# Tuning a minibinder against a DUF721 domain-containing protein

The target, a DUF721 domain-containing protein from Bacteroidota: MYKKKNPHPASIRKSEATPLGQVINEMFDAYHLNRKVDQTQVVNLWPKIMGKAIASRTKGVFMKDSKLFVTVESSALKQELHMSKERIIYLFREELGKEVVKEIVLL

The starting binder, 76 residues long: SEHEKELLAAKLAIKTLYLKAMLEDGDVKDPELKRRLEELLEDVKHVPDDEEAIRKLKERARQLIKEVEEAMAAAQ

In silico complex, binder last:
């Protein structure tokens, strides 16, 4: 049974947690760090995956959660990207070796 | 291999979508470049399920993108 008995936050981080609780917290910390690294990798990979021509016409790209938000200059390019979302997600998965981008949102 | 063909096909599709968007926006002014672009797009529709055929079209698309971009820059 979990209890909130430690009044000093710093004293409860590792010394009072059960061994399982310590492993779980360390797994969460590693997960969040890896997620931030993965998101940065996706943004940096946009020009490589899509090519210089598309990248030069991209106003902005960023990740939030598992969604890649993309703003492009051209309505025609926006429509073509919309039609190819699954292929783009596939290319990111192949480049990263895991599925980081699950959805593309065209702004 | 089947995996390599799928990856090449996806990359070809990305280059194709860019070229289609440029045609639709009217960005390709040179009639000869426009003709070559339209010919490429037609060839892509009929590409055999063959790794080397896909690779050759991907290279044609890459080169055509380069030429179109150079022509657009020169027209500025």
């Amino acid at each position: 049974m979990y209890k909130k008995k430690n009044p000093h936050p710093a004293s409860i981080r590792k010394s009072e947690a059960t061994p399982l609780g310590q492993v779980i917290n360390e797994m969460f910390d590693a997960y969040h760090l890896n997620r931030k690294v993965d998101q940065t990798q996706v943004v940096n990979l946009w020009p490589k995956i899509m090519g210089k021509a598309i990248a030069s016409r991209t106003k902005g790209v960023f990740m939030k959660d598992s969604k890649l938000f993309v703003t492009v200059e051209s309505s025609a390019l926006k429509q073509e990207l919309h039609m190819s979302k699954e292929r783009i997600i596939y290319l990111f998965r192949e480049e990263l070796g895991k599925e980081v981008v699950k959805e593309i949102v065209l702004l | 291999s089947e995996h390599e063909k799928e990856l090449l096909a996806a990359k070809l599709a990305i280059k194709t979508l860019y070229l289609k968007a440029m045609l639709e926006d009217g960005d390709v002014k040179d009639p000869e470049l426009k003709r070559r672009l339209e010919e490429l797009l037609e060839d892509v529709k009929h590409v055999p399920d063959d790794e080397e055929a896909i690779r050759k079209l991907k290279e044609r698309a890459r080169q055509l993108i380069k030429e179109v971009e150079e022509a657009m820059a020169a027209a500025q």

The site is mostly helical, and the binder covers it with its first helix. Binder Ala10, Ile14 and Leu17 lie on a largely hydrophobic strip that includes target Met50, Leu81, Tyr90 and Leu91. Around it are the target's charged Arg57, Glu80, Arg87 and Glu94.

Every structure and outcome here is a computer prediction, with no laboratory measurement behind it. Each step makes one or more swaps in the parent, the best design so far, and is judged against it.

Step 1. Y18Q replaces a first-helix tyrosine that packs on target Ala53, Ile54 and Arg57 and hydrogen-bonds to Arg57. The swap is predicted to make the binder bind much better. Gln18 hydrogen-bonds to the backbone of target Met50 and packs on Met50, Gly51, Ala53 and Ile54, while binder Asp25 now rests on target Arg57. The slimmer amide probably reaches a backbone partner that the ring could not. Y18Q is carried forward.

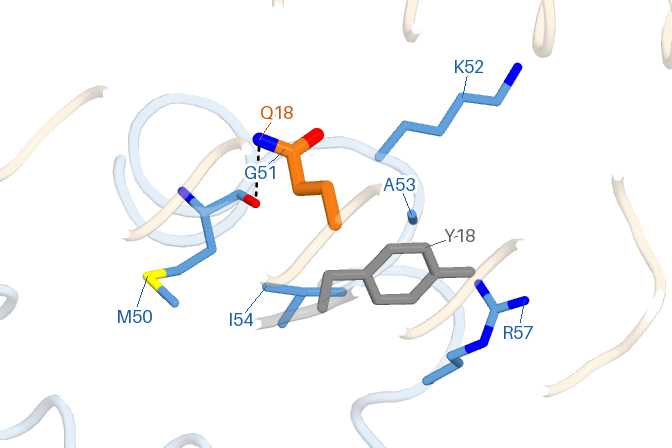
Y18Q beside target Met50, Gly51, Ala53, Ile54 and Arg57, with the old side chain in gray, the new one in orange and target residues in blue. Only one of the repeated predictions is pictured each time, with dashes for its possible hydrogen bonds; the text follows the consensus of the predictions, so the two can differ.

Step 2. D25E lengthens an aspartate that packs on target Arg57 and forms a salt bridge with it. Relative to the parent, this is likely detrimental to binding. Glu25 still touches the arginine but loses the bridge, suggesting that the extra methylene puts the charge out of position.

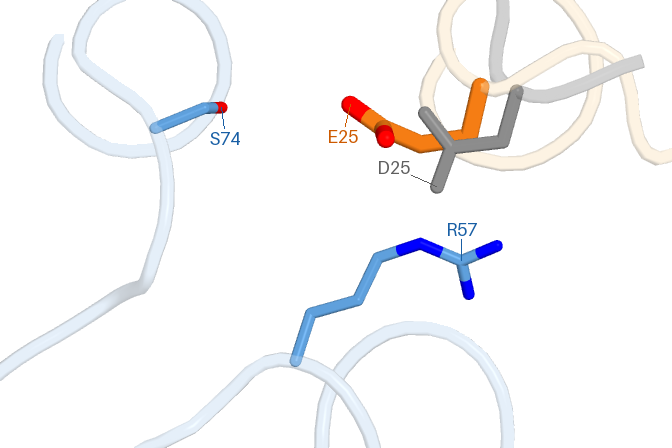
D25E with target Arg57 and Ser74.

Step 3. A21V enlarges a first-helix alanine that touches target Arg57. The expected effect on affinity is beneficial. Val21 packs on target Ala53 and Ile54 as well, apparently filling spare room with its two methyl groups. Binder Gln18 trades some packing for a hydrogen bond to the target's Ile49 backbone, and binder His3 gains contact with target Tyr90. A21V joins the parent.

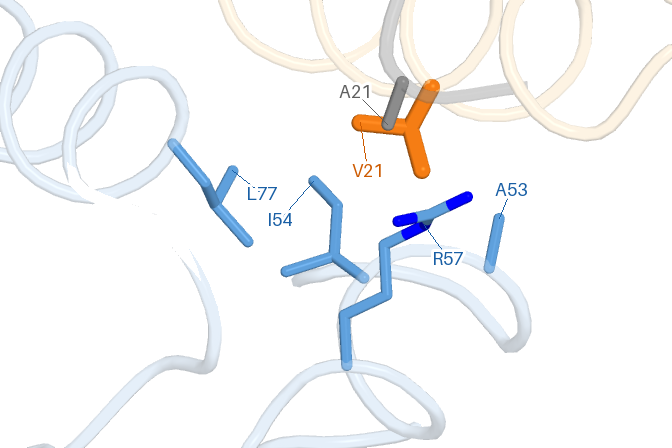
A21V with target Ala53, Ile54, Arg57 and Leu77.

Step 4. K58L changes a lysine in the binder's third helix that has no lasting contact with the target. The modelled interface is plausibly less stable afterward. Leu58 does not engage the target either. Small gains and losses appear along the first helix, but they do not clearly explain the decline.

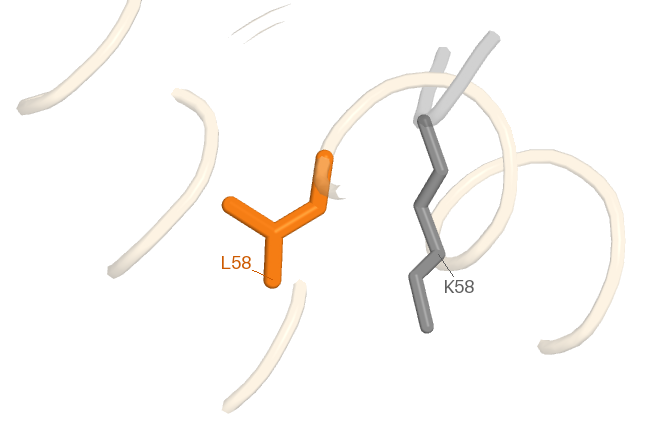
K58L, with the old binder laid onto the new pose and no target residue close enough to draw.

Step 5. L17R puts a charge in place of a leucine that packs on target Ile54, Leu77 and Glu80. It seems to diminish predicted affinity sharply, and the binder can no longer be placed reliably. Although target Glu80 is nearby, the surroundings are mostly nonpolar, and burying a guanidinium group there is probably too costly.

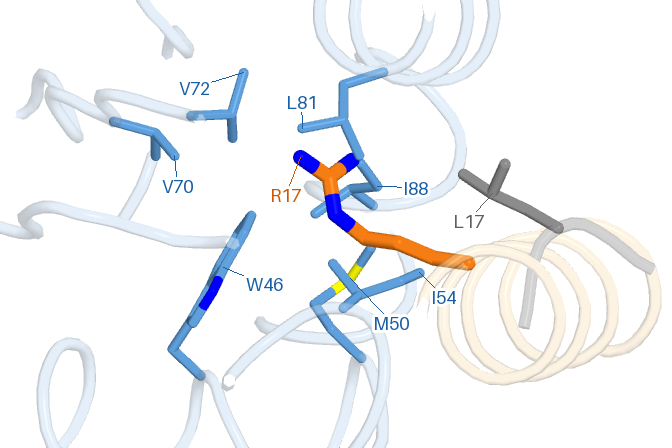
L17R laid onto the parent's pose, near target Met50, Ile54, Leu81 and Ile88.

Step 6. H3W replaces a histidine near the binder's N-terminus that hydrogen-bonds to target Tyr90 and Glu94 and packs on Tyr90. The prediction is greatly impaired binding. Trp3 only grazes those two residues. The larger ring presumably cannot reproduce the histidine's polar geometry.

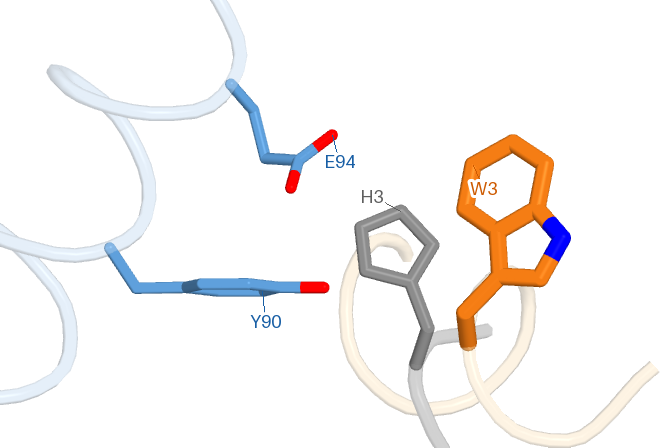
H3W with target Tyr90 and Glu94.

Step 7. D25P swaps the aspartate bridging to target Arg57 for proline. This is predicted to make the binder bind much worse, and no trustworthy complex emerges. Proline has no charge to offer the arginine and no backbone NH, so it may also distort the end of the helix.

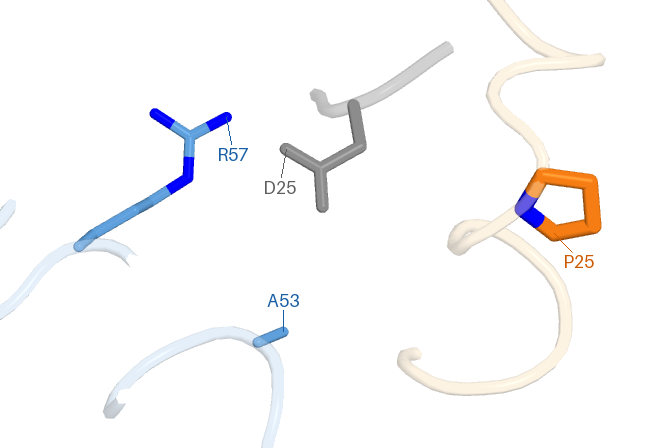
D25P laid onto the parent's pose, with target Ala53 and Arg57.

Step 8. L7W/L57Y changes binder Leu7, which packs on target Tyr90 and Glu94, and third-helix Leu57, which packs on target Arg87. Against the parent, the pair is likely very detrimental to binding. Yet Trp7 adds contact with target Leu91, and Tyr57 adds a hydrogen bond to target Arg87. The contacts do not explain the loss, though either ring might strain the binder's own packing.

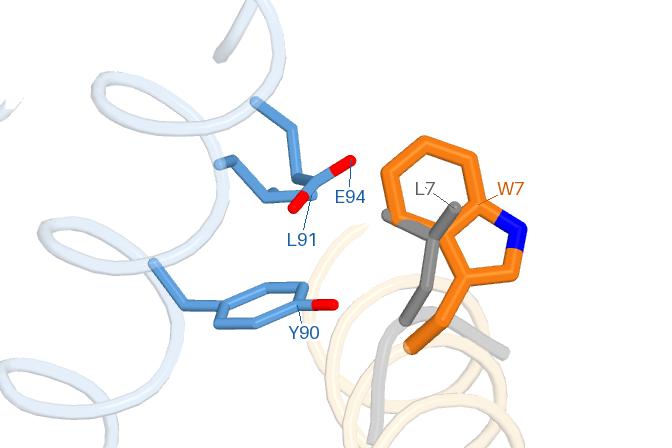
L7W with target Tyr90, Leu91 and Glu94.

Step 9. L7G/Q18Y/V21I alters three contacts: Leu7 on target Tyr90 and Glu94, Gln18 on the target's Ile49 and Met50 backbone, and Val21 on target Ala53, Ile54 and Arg57. The expected effect on affinity is strongly detrimental, and the binder's position becomes uncertain. Glycine removes packing and destabilizes helices, tyrosine undoes step 1, and isoleucine may crowd its neighbors. Their shares cannot be separated.

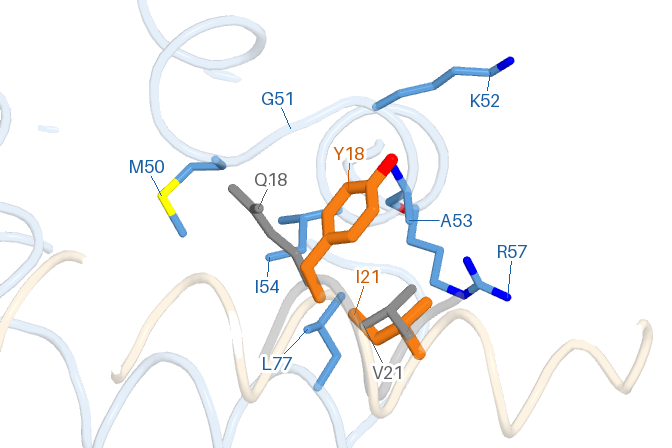
Q18Y and V21I with target Met50, Ala53, Ile54, Arg57 and Leu77.

Step 10. I14Y/Q18E changes Ile14, which sits against target Met50, Ile88 and Leu91, along with the backbone-binding Gln18. The predicted interface is plausibly far less stable, with no dependable binding arrangement. Tyrosine may be too large for the hydrophobic patch, and glutamate cannot donate hydrogen bonds to backbone carbonyls as glutamine can. Either could be responsible.

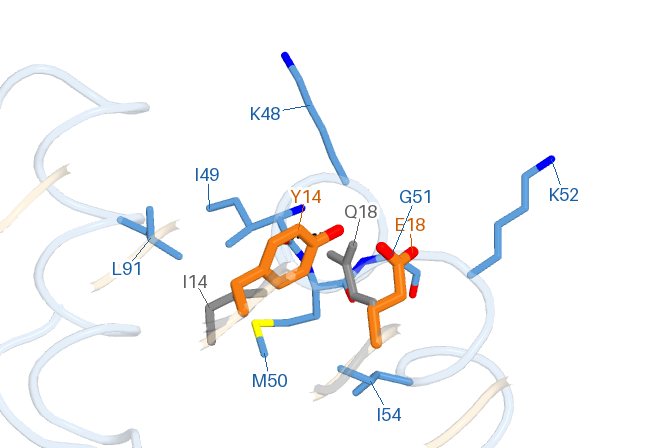
I14Y and Q18E with target Ile49, Met50, Ile54 and Leu91.

Step 11. E6K/L7K places lysines where Glu6 packs on target Tyr90 and Leu7 on target Tyr90 and Glu94. The pair seems to diminish predicted affinity. Both lysines keep those contacts, but Lys6 lies close to the like charge of target Arg93, and binder His3 lets go of Tyr90. Repulsion may contribute, as may the loss of leucine's nonpolar surface.

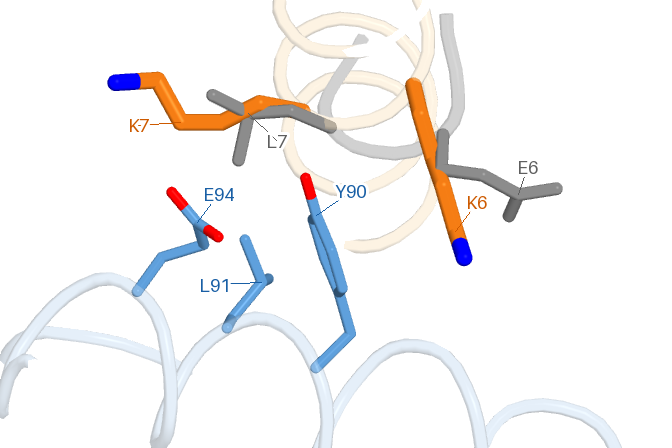
E6K and L7K with target Tyr90, Leu91 and Glu94.

Step 12. K11W/I14M replaces Lys11, which just brushes target Leu91, and Ile14, which packs on target Met50, Ile88 and Leu91. Modelled binding comes out severely impaired. Trp11 packs on Leu91 and Met14 keeps all the isoleucine's partners, so the contacts reveal little about why. Methionine's flexibility and tryptophan's bulk are both possible costs.

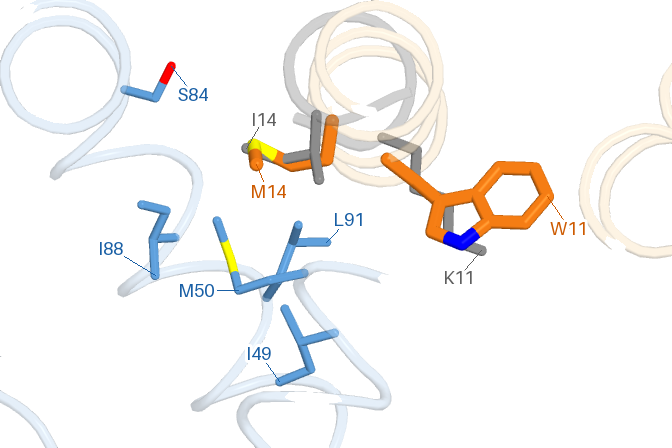
K11W and I14M with target Ile49, Met50, Ile88 and Leu91.

Step 13. A9P changes an alanine that makes only glancing contact with target Arg87. The swap is predicted to make binding much worse. Pro9 has no lasting target contact, and further along the helix Gln18 loses its bond to target Ile49. Proline probably disturbs the helix that carries nearly the whole interface.

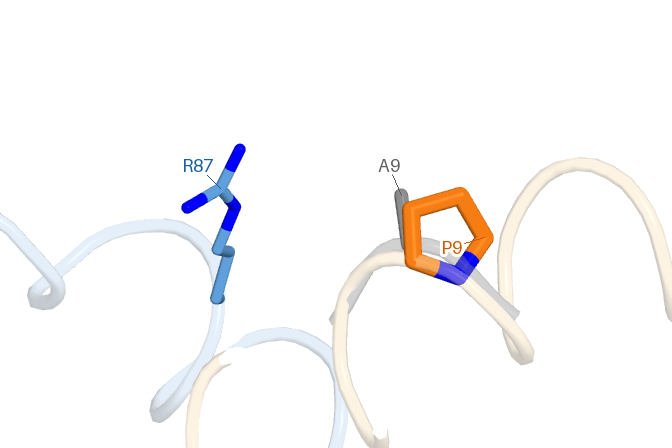
A9P with target Arg87.

Step 14. A10L/I14K changes Ala10, against target Arg87 and Leu91, and Ile14, on the hydrophobic patch at target Met50. Relative to the parent, this is likely highly detrimental to binding, and no credible docked structure results. A buried charge on Lys14 is a reasonable suspect, although Leu10 might also be too bulky.

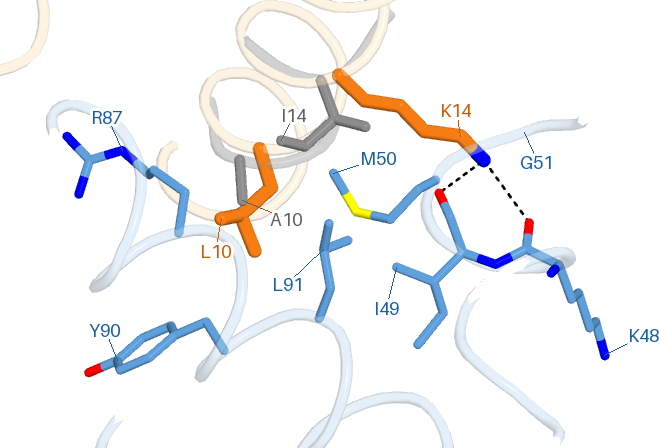
A10L and I14K with target Met50, Arg87, Tyr90 and Leu91.

Step 15. E4M/A10N changes Glu4, which has no regular target partner, and Ala10, which packs on target Arg87 and Leu91. The expected effect on affinity is beneficial. Asn10 hydrogen-bonds to Arg87 and packs on it, Tyr90 and Leu91, while binder His3 gives up its contacts with target Tyr90. Met4 stays off the interface. The compact amide offers a likely explanation, but neither swap is tried alone, and both are kept.

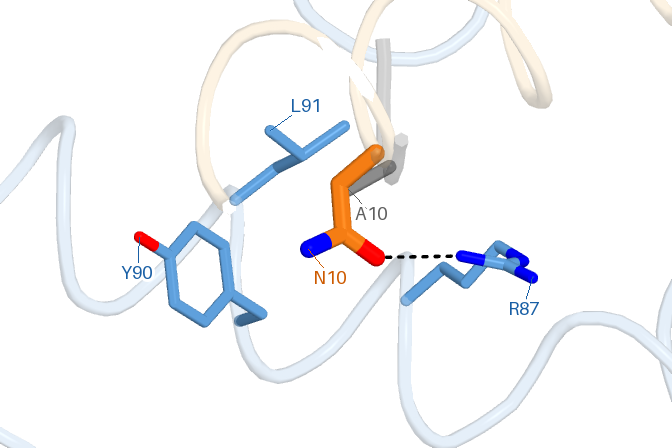
A10N with target Arg87, Tyr90 and Leu91.

Step 16. E24R/K58L/R62E changes Glu24, which lightly touches target Arg57, and two third-helix residues without persistent target contacts. The modelled interface is plausibly more stable. Arg24 packs on target Ala76 and binder Asp27 gains a salt bridge to target Arg57, although binder Lys20 loses its bridge to target Glu80. Leu58 and Glu62 remain off the interface. Removing an acid from the neighborhood of Glu80 may help, but the credit belongs to the set, including K58L, which fared worse alone in an earlier parent. All three are kept.

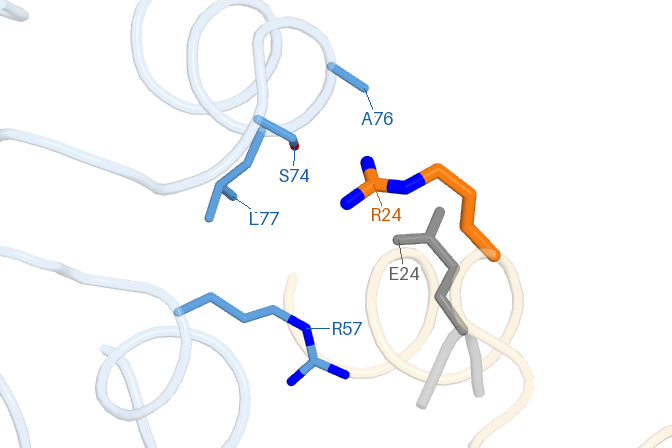
E24R with target Arg57, Ser74, Ala76 and Leu77.

The best design overall carries E4M/A10N/Q18 from Y18Q, together with A21V/E24R/K58L/R62E. Its interface is confidently modelled, and it is predicted to bind far better than the starting binder.

Final sequence: SEHMKELLANKLAIKTLQLKVMLRDGDVKDPELKRRLEELLEDVKHVPDDEEAIRKLLERAEQLIKEVEEAMAAAQ

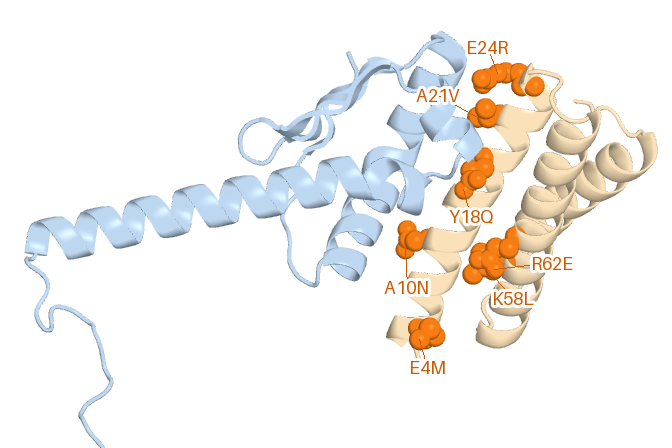
The final complex, with the target in pale blue, the binder in pale orange and side chains that differ from the start as orange spheres.

For this target, the predictions favor an unbroken first helix with a moderately sized hydrophobic center: Ile14 on target Met50 and Leu91, Leu17 on target Ile54, and Val21 beside target Arg57. Around that center they favor well-placed polar groups. Gln18 bonds to the target's Met50 backbone and gives the clearest single gain. Asn10 bonds to target Arg87, and Asp25 and Asp27 pair with target Arg57. Near the binder's N-terminus, His3 bonds to target Glu94, while Glu6 and Leu7 cover target Tyr90.

The predictions disfavor proline in this helix, a charge at binder position 17, a longer acid at 25 and large rings at 3 or 18. Combined swaps also caution, less conclusively, against replacing Leu7 or Ile14. Added contacts alone do not ensure better predicted binding, and swaps away from the interface can still shift the outcome.